# Shaping a minibinder for a Bacillales glyoxalase

The site on this glyoxalase from Bacillales poses a problem of mixed chemistry. Nonpolar side chains from its helices, strands and loops lie among glutamates, a lysine and exposed backbone groups. A binder has to cover the greasy parts while leaving the polar ones with either water or a suitable partner.

Target sequence: MNMIKGLLHAQITIPTGAEKEARAFYCDVLGLEEVSKPASLIDREGFWLKAGDRTLFVGVSDTEGRNAYLSYEVANIDDMRERLQSYGILLKECKAIPDYERFECFDPFGNILEFIMPISAFTYCS

Starting design, a 65-residue minibinder: NRPVELTPENAEKYSFMIKMIAKVALKKKGSKEKALEEIRKQLERFGFENVDQYLEVFKKALEEL

Predicted starting complex, target first:
């Protein structure tokens, strides 16, 4: 019996005054769409993004040590790599994981992003 | 396959992200010296080699703020 039904959302933290930079990175560069705040959190400083079937909360806090490490599944990892490089984002190529391609970068606030795509060997073995 | 090497000569190509990182670090730390140290920590945590070379580019961006 699983008492936990799943992850509901994730949160990253940005410093006070950095919402413009966060939107430039997460919305303009990454292409995530901003969605309305949940009604119960309307007074909570920050903004909400849609990432597939889940949401990401970009929350404002000046508390140190709150850097996140989140993984984002992408449909085309070569397109994502090219887009990020065109914005001058430094990429870290990671050791291979069987059945996946992946790389990492960090946002302007010190959060780490992993971008990962599953590879189907039978699809590419023609 | 190799990481992009940041130099003073090619820094303009990457200025969007460099300027954003510098601005955010300055807002967070309140001084250019503390901001540069914050950026160093982030680069080291991320595992970049030749951190000092990258830091010269960020130092220049901070001087423009």

All structures and changes in binding described here came from computation, with nothing measured. A script chose the mutations, always in the binder, and each trial was compared with the baseline, meaning the best design up to that point.

## Trial 1: Gln42Trp

Gln42Trp, in the binder's second helix, was predicted to be harmless but no help. The glutamine had rested against target Gly110, and the larger indole ring also reached Pro108 and Phe109. Meanwhile, binder Val24 lost contact with target Pro15, which may have offset the gain. The starting design remained the baseline.

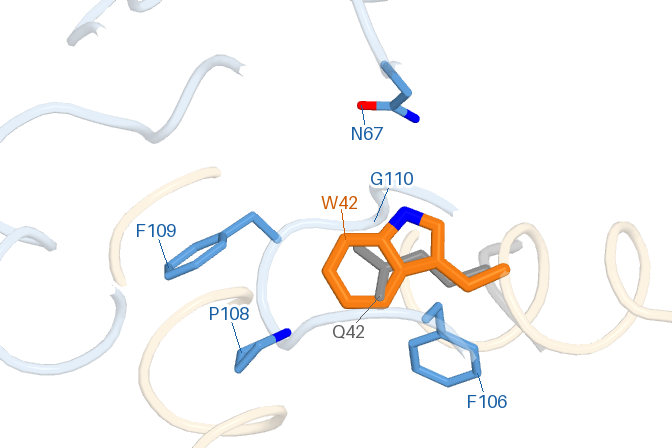
Gln42Trp beside target Pro108, Phe109 and Gly110, with the old side chain in gray, the new one in orange and target residues in blue. Each close-up shows one of several predicted models, with close polar atoms joined by dashes; the discussion ignores those that don't recur across predictions.

## Trial 2: Pro3Tyr

The modelled interface improved with Pro3Tyr, in the binder's N-terminal loop. Proline had made no lasting contact, whereas tyrosine lay against target Lys92. An aromatic ring can cover the nonpolar stem of a lysine, and this new foothold probably outweighed the contacts lost between binder Gln42 and target Gly110 and between binder Phe46 and target Glu104. Tyr3 joined the baseline.

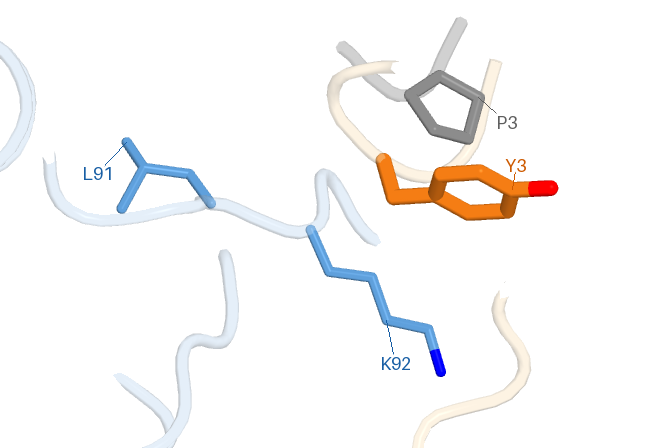
Pro3Tyr near target Leu91 and Lys92, with the old binder laid onto the new pose.

## Trial 3: Tyr14Leu

With Tyr14Leu, in the first helix, the design was predicted to bind worse. Tyrosine had spanned target Gly88 and Leu90, but leucine reached only Gly88, and binder Tyr3 also came away from target Lys92. The broad ring seems to have covered this loop better than leucine could, and it was retained.

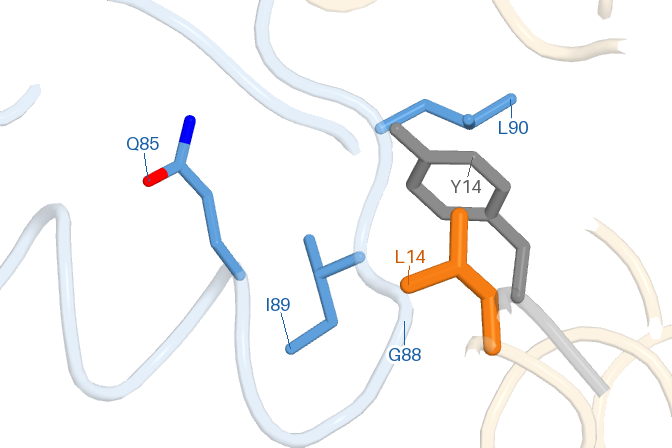
Tyr14Leu with target Gly88, Ile89 and Leu90.

## Trial 4: Gln42Glu

The predicted effect of Gln42Glu was negative. In the baseline, this second-helix glutamine only grazed target Pro108, Phe109 and Gly110, and glutamate kept just a faint touch on Gly110. Binder Leu6 gained contact with target Leu90. These small shifts explain little, although a charge may be costly beside a nonpolar loop with no cation to meet it. The mutation was dropped.

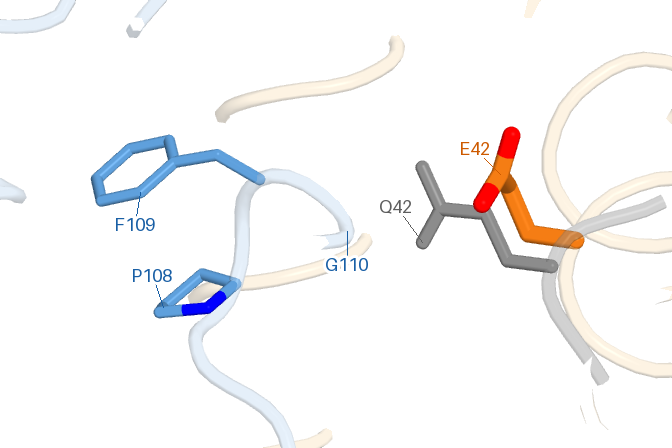
Gln42Glu next to target Pro108, Phe109 and Gly110.

## Trial 5: Met17Thr

Met17Thr, in the first helix, was inferior by the score. Methionine had extended among target Phe25, Ile89, Asp107 and Pro108. Threonine kept only Ile89 of these, while forming a hydrogen bond to the backbone of target Tyr87. Its short, branched side chain probably left too much of the space unfilled for that bond to compensate, so Met17 stayed.

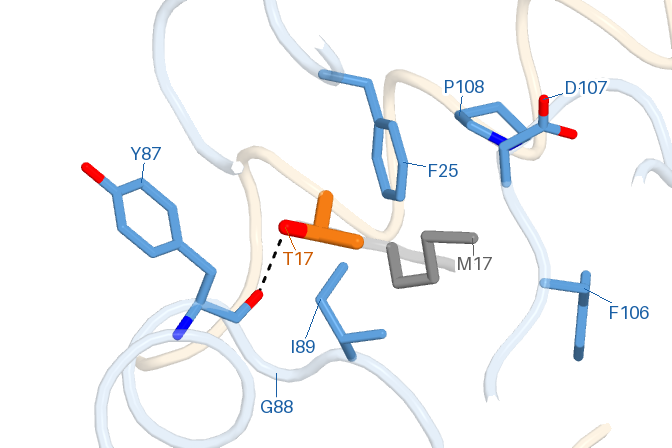
Met17Thr among target Phe25, Tyr87, Ile89, Asp107 and Pro108.

## Trial 6: Val24Phe

Val24Phe, further along the first helix, was predicted to be harmful and was not kept. Valine had nestled among target Pro15, Glu21, Pro108 and Phe109, and phenylalanine traded Pro108 for Ala18. Binder Lys27 lost its salt bridge to target Glu21, and its hydrogen bond moved from the backbone of Gly17 to that of Thr16. Binder Phe16 also left target Val29. Despite new contacts from the N-terminal loop, the ring appears to have been too bulky to leave the helix seated as before.

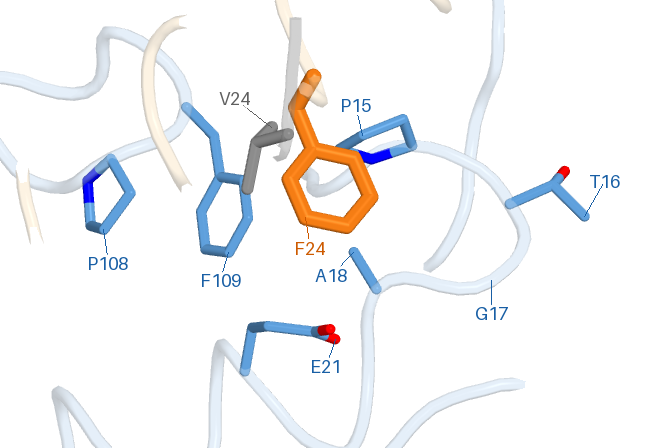
Val24Phe with target Pro15, Ala18, Glu21, Pro108 and Phe109.

## Trial 7: Lys27Asn

Lys27Asn, also in the first helix, left predicted binding about the same. Asparagine had no steady partner, giving up both the salt bridge to target Glu21 and the hydrogen bond to the backbone of Gly17. Elsewhere, binder Asn1 bonded to the backbone of target Lys95, and binder Val24 lost target Pro108. Exposed polar pairs compete with water, so the lysine's may have been worth little overall. The baseline was unchanged.

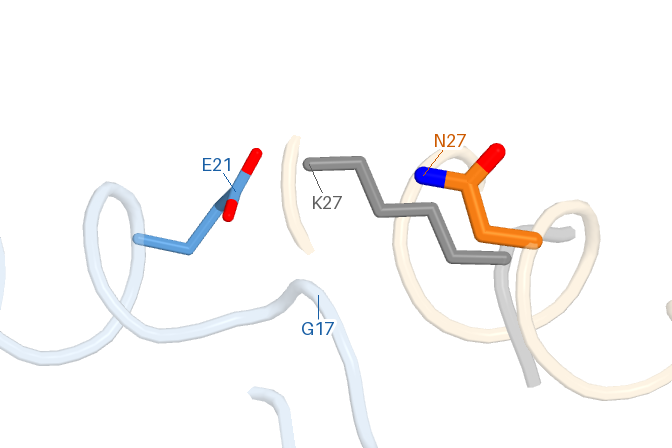
Lys27Asn opposite target Gly17 and Glu21.

## Trial 8: Val4Leu

The predicted effect of Val4Leu, in the N-terminal loop, was neutral. A backbone-to-backbone hydrogen bond with target Leu91 gave way to nonpolar contact with Leu90. Binder Leu6, Gln42 and Leu43 also picked up target Leu90, Gly110 and Phe106, respectively. The added packing may simply have balanced the lost bond, and Val4 was kept.

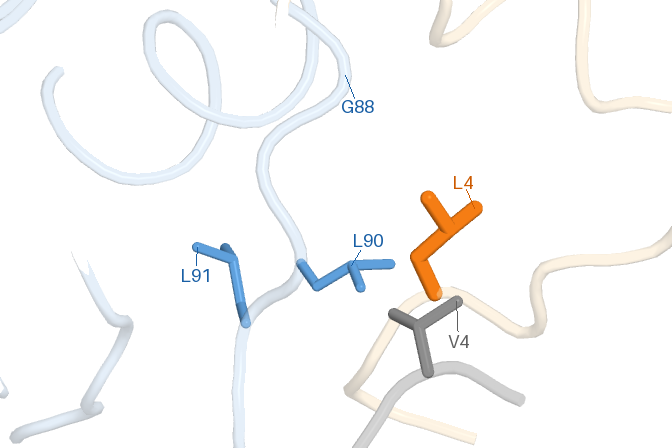
Val4Leu alongside target Leu90 and Leu91.

## Trial 9: Phe16Glu

The modelled interface deteriorated with Phe16Glu, in the first helix. Phenylalanine had covered target Val29 and Ile89, while glutamate found no stable contact, and neighbouring binder Met17 lost target Asp107. A carboxylate is a poor match for two aliphatic side chains, which likely explains why gains at binder Leu6, Leu43 and Phe46 did not make up the loss. The mutation was discarded.

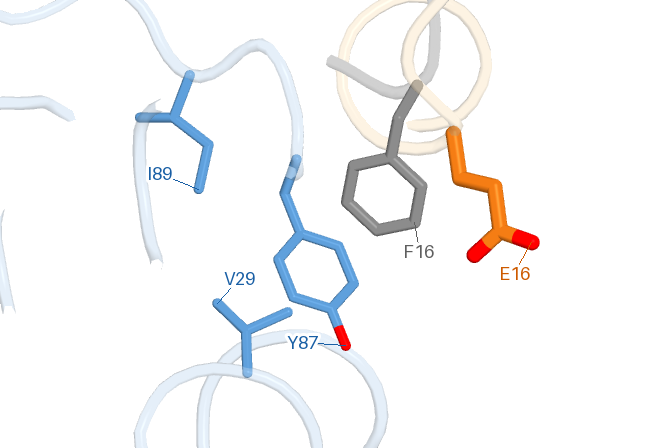
Phe16Glu facing target Val29, Tyr87 and Ile89.

## Trial 10: Lys28Asn and Arg45Glu

Lys28Asn in the first helix and Arg45Glu in the second gave a design predicted to bind far worse. Lys28 had lain against target Pro15 and formed a salt bridge with Glu64, whereas Arg45 only brushed target Asn67. The variant could not be placed reliably on the target, so its contacts are unknown. Removing two positive charges and adding a negative one may have been unfavorable near the target's glutamates, but neither mutation can be blamed alone. Both were rejected.

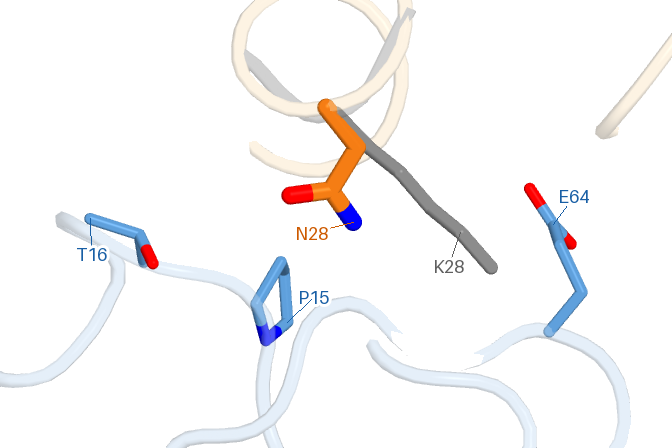
Lys28Asn near target Pro15, Thr16 and Glu64, with the variant laid onto the earlier design's pose.

## Trial 11: Arg2Glu and Lys27Glu

Together, Arg2Glu in the N-terminal loop and Lys27Glu in the first helix had a negative predicted effect. The backbone hydrogen bond between binder residue 2 and target Glu93 faded to a slight touch. Binder Glu27 replaced the lysine's bonds to target Gly17 and Glu21 with a like charge close to Glu21. Since neutral asparagine had been tolerated there, repulsion is a plausible cause, though the pairing leaves this unproven. The baseline stood.

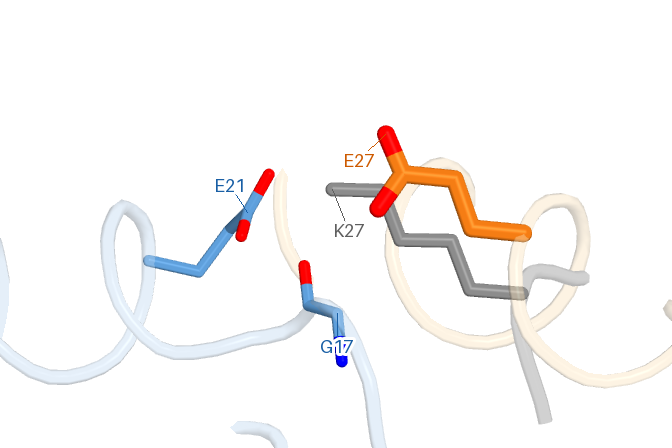
Lys27Glu close to target Gly17 and Glu21.

## Trial 12: Tyr14Ile and Gln42Leu

Tyr14Ile and Gln42Leu, one in each helix, scored about level with the baseline. Binder residue 14 moved from target Gly88 and Leu90 to Tyr87, and Leu42 met target Phe106 where glutamine had only skimmed the nearby loop. Binder Val4 and Lys13 gained target Gln85 and Ser86. These additions may have compensated for the missing tyrosine ring, but the two effects cannot be separated. Neither mutation was carried forward.

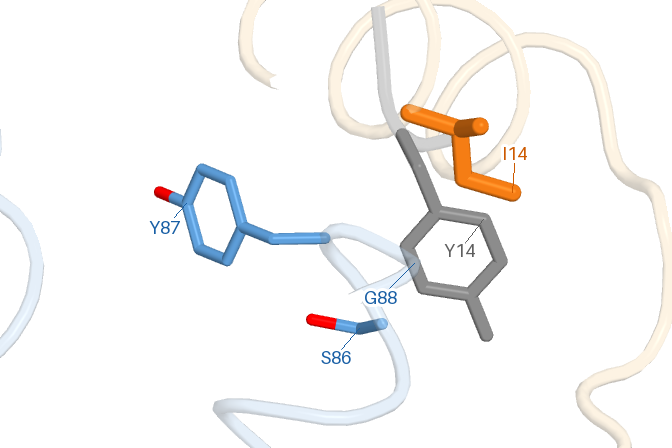
Tyr14Ile by target Ser86, Tyr87 and Gly88, with the old binder laid onto the new pose.

## Trial 13: Met20Ala

Predicted binding fell with Met20Ala, in the first helix. Methionine had bridged target Glu21 and Pro108, and alanine's methyl group reached only Pro108. Binder Phe16 gained target Ala24, but that apparently did not replace the surface covered by the long, flexible side chain. Met20 remained.

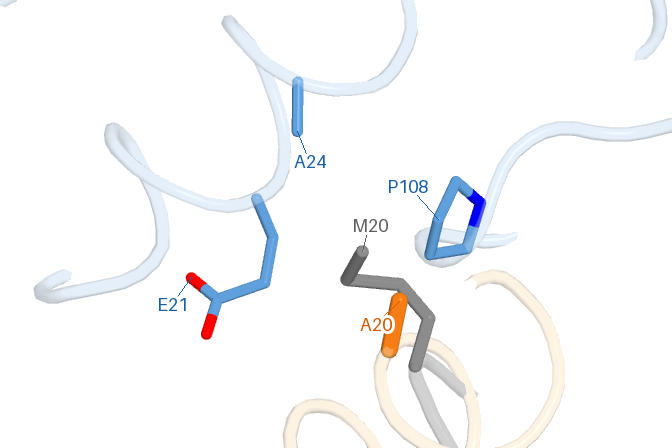
Met20Ala with target Glu21, Ala24 and Pro108.

## Trial 14: Val24Met

Val24Met proved inferior by the score and was set aside. At this first-helix position, methionine kept target Glu21 and Phe109 but lost both Pro15 and Pro108. Binder Lys27 lost its salt bridge to target Glu21, while binder Met17 gained target Gly88. Taken with the phenylalanine result, this suggests that the spot between the prolines suits a compact side chain, since even a flexible larger one fitted less well.

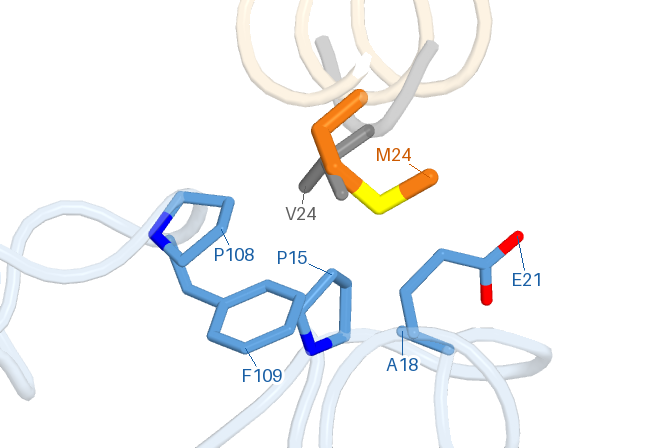
Val24Met amid target Pro15, Glu21, Pro108 and Phe109.

## Trial 15: Arg2Glu and Met17Gln

Combining Arg2Glu in the N-terminal loop with Met17Gln in the first helix was predicted to be helpful. This time binder Glu2 preserved the backbone hydrogen bond to target Glu93. Gln17 gave up methionine's contacts with target Phe25, Asp107 and Pro108, kept Ile89, and formed hydrogen bonds to the backbones of Leu90 and Phe106. Binder Gln42 also regained target Gly110.

Unlike threonine, glutamine has roughly methionine's reach, and its amide can both donate and accept hydrogen bonds. That offers a likely explanation, although neither mutation was tested alone. Both entered the baseline.

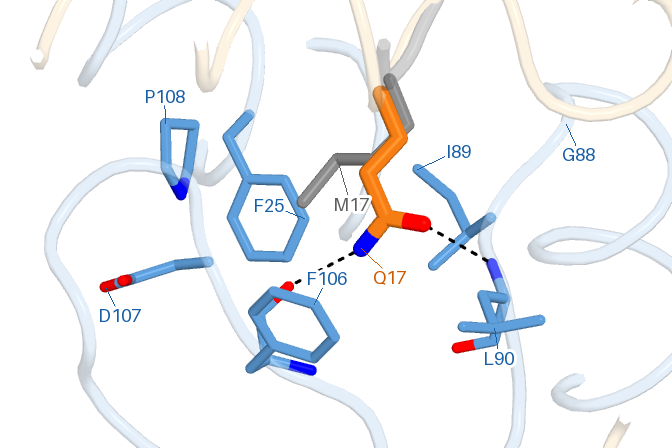
Met17Gln among target Phe25, Ile89, Leu90, Phe106 and Pro108.

## Trial 16: Phe46Leu

Phe46Leu, in the second helix, was superior by the score and was adopted. Leucine kept the ring's contacts with target Phe106 and Ile112 but not Cys105, and binder Arg45 left target Asn67. Binder Tyr3 and Gln17 both gained packing against target Phe106, as did binder Lys27 against target Glu21. The smaller side chain may have let other binder residues close in around Phe106 while still covering the nonpolar strand surface.

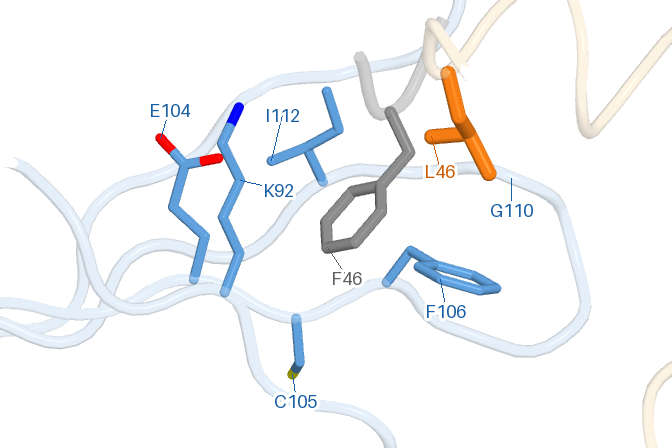
Phe46Leu over target Cys105, Phe106 and Ile112.

## The resulting design

The best design overall came from trial 16 and carried Arg2Glu, Pro3Tyr, Met17Gln and Phe46Leu. It was predicted to bind far better than the starting design, with a confidently modelled interface, although binder Glu38 sat near the like charge of target Glu64.

Final sequence: NEYVELTPENAEKYSFQIKMIAKVALKKKGSKEKALEEIRKQLERLGFENVDQYLEVFKKALEEL

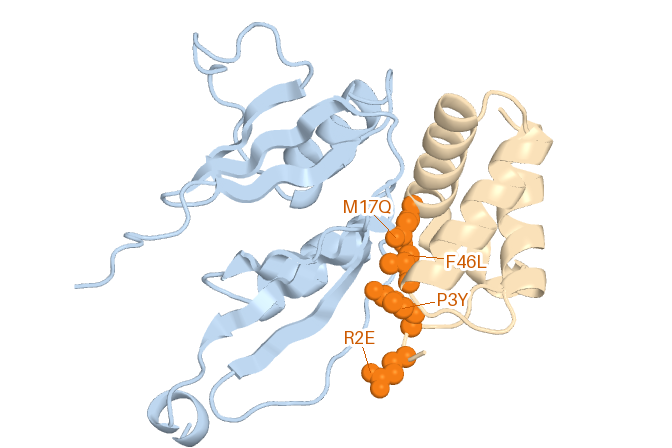
The whole final complex, with the target in pale blue, the binder in pale orange and side chains that differ from the start as orange spheres.

## What this target wants from a binder

The predictions favored close cover of target Phe106 and Leu90. Binder Tyr3, Gln17, Ile21, Leu46 and Phe48 surrounded Phe106, while Tyr3, Leu6 and Tyr14 covered Leu90. Aromatic rings suited binder positions 3, 14 and 16, the last lying over target Val29 and Ile89. Position 20 favored a long nonpolar side chain, position 24 a compact valine, and position 46 leucine over phenylalanine. At position 17, the favored design had a glutamine long enough to bond to the target's backbone, though it arrived together with Glu2.

The predictions argued against enlarging Val24, shortening Met17 or Met20 to small residues, and placing glutamate at binder position 16 or 42. Less certainly, they warned against an acid at position 27 and against giving up the positive charges at 28 and 45 together. Positions 27 and 42 tolerated the neutral replacements tried, so their original contacts appeared less important than a snug fit at the centre of the site.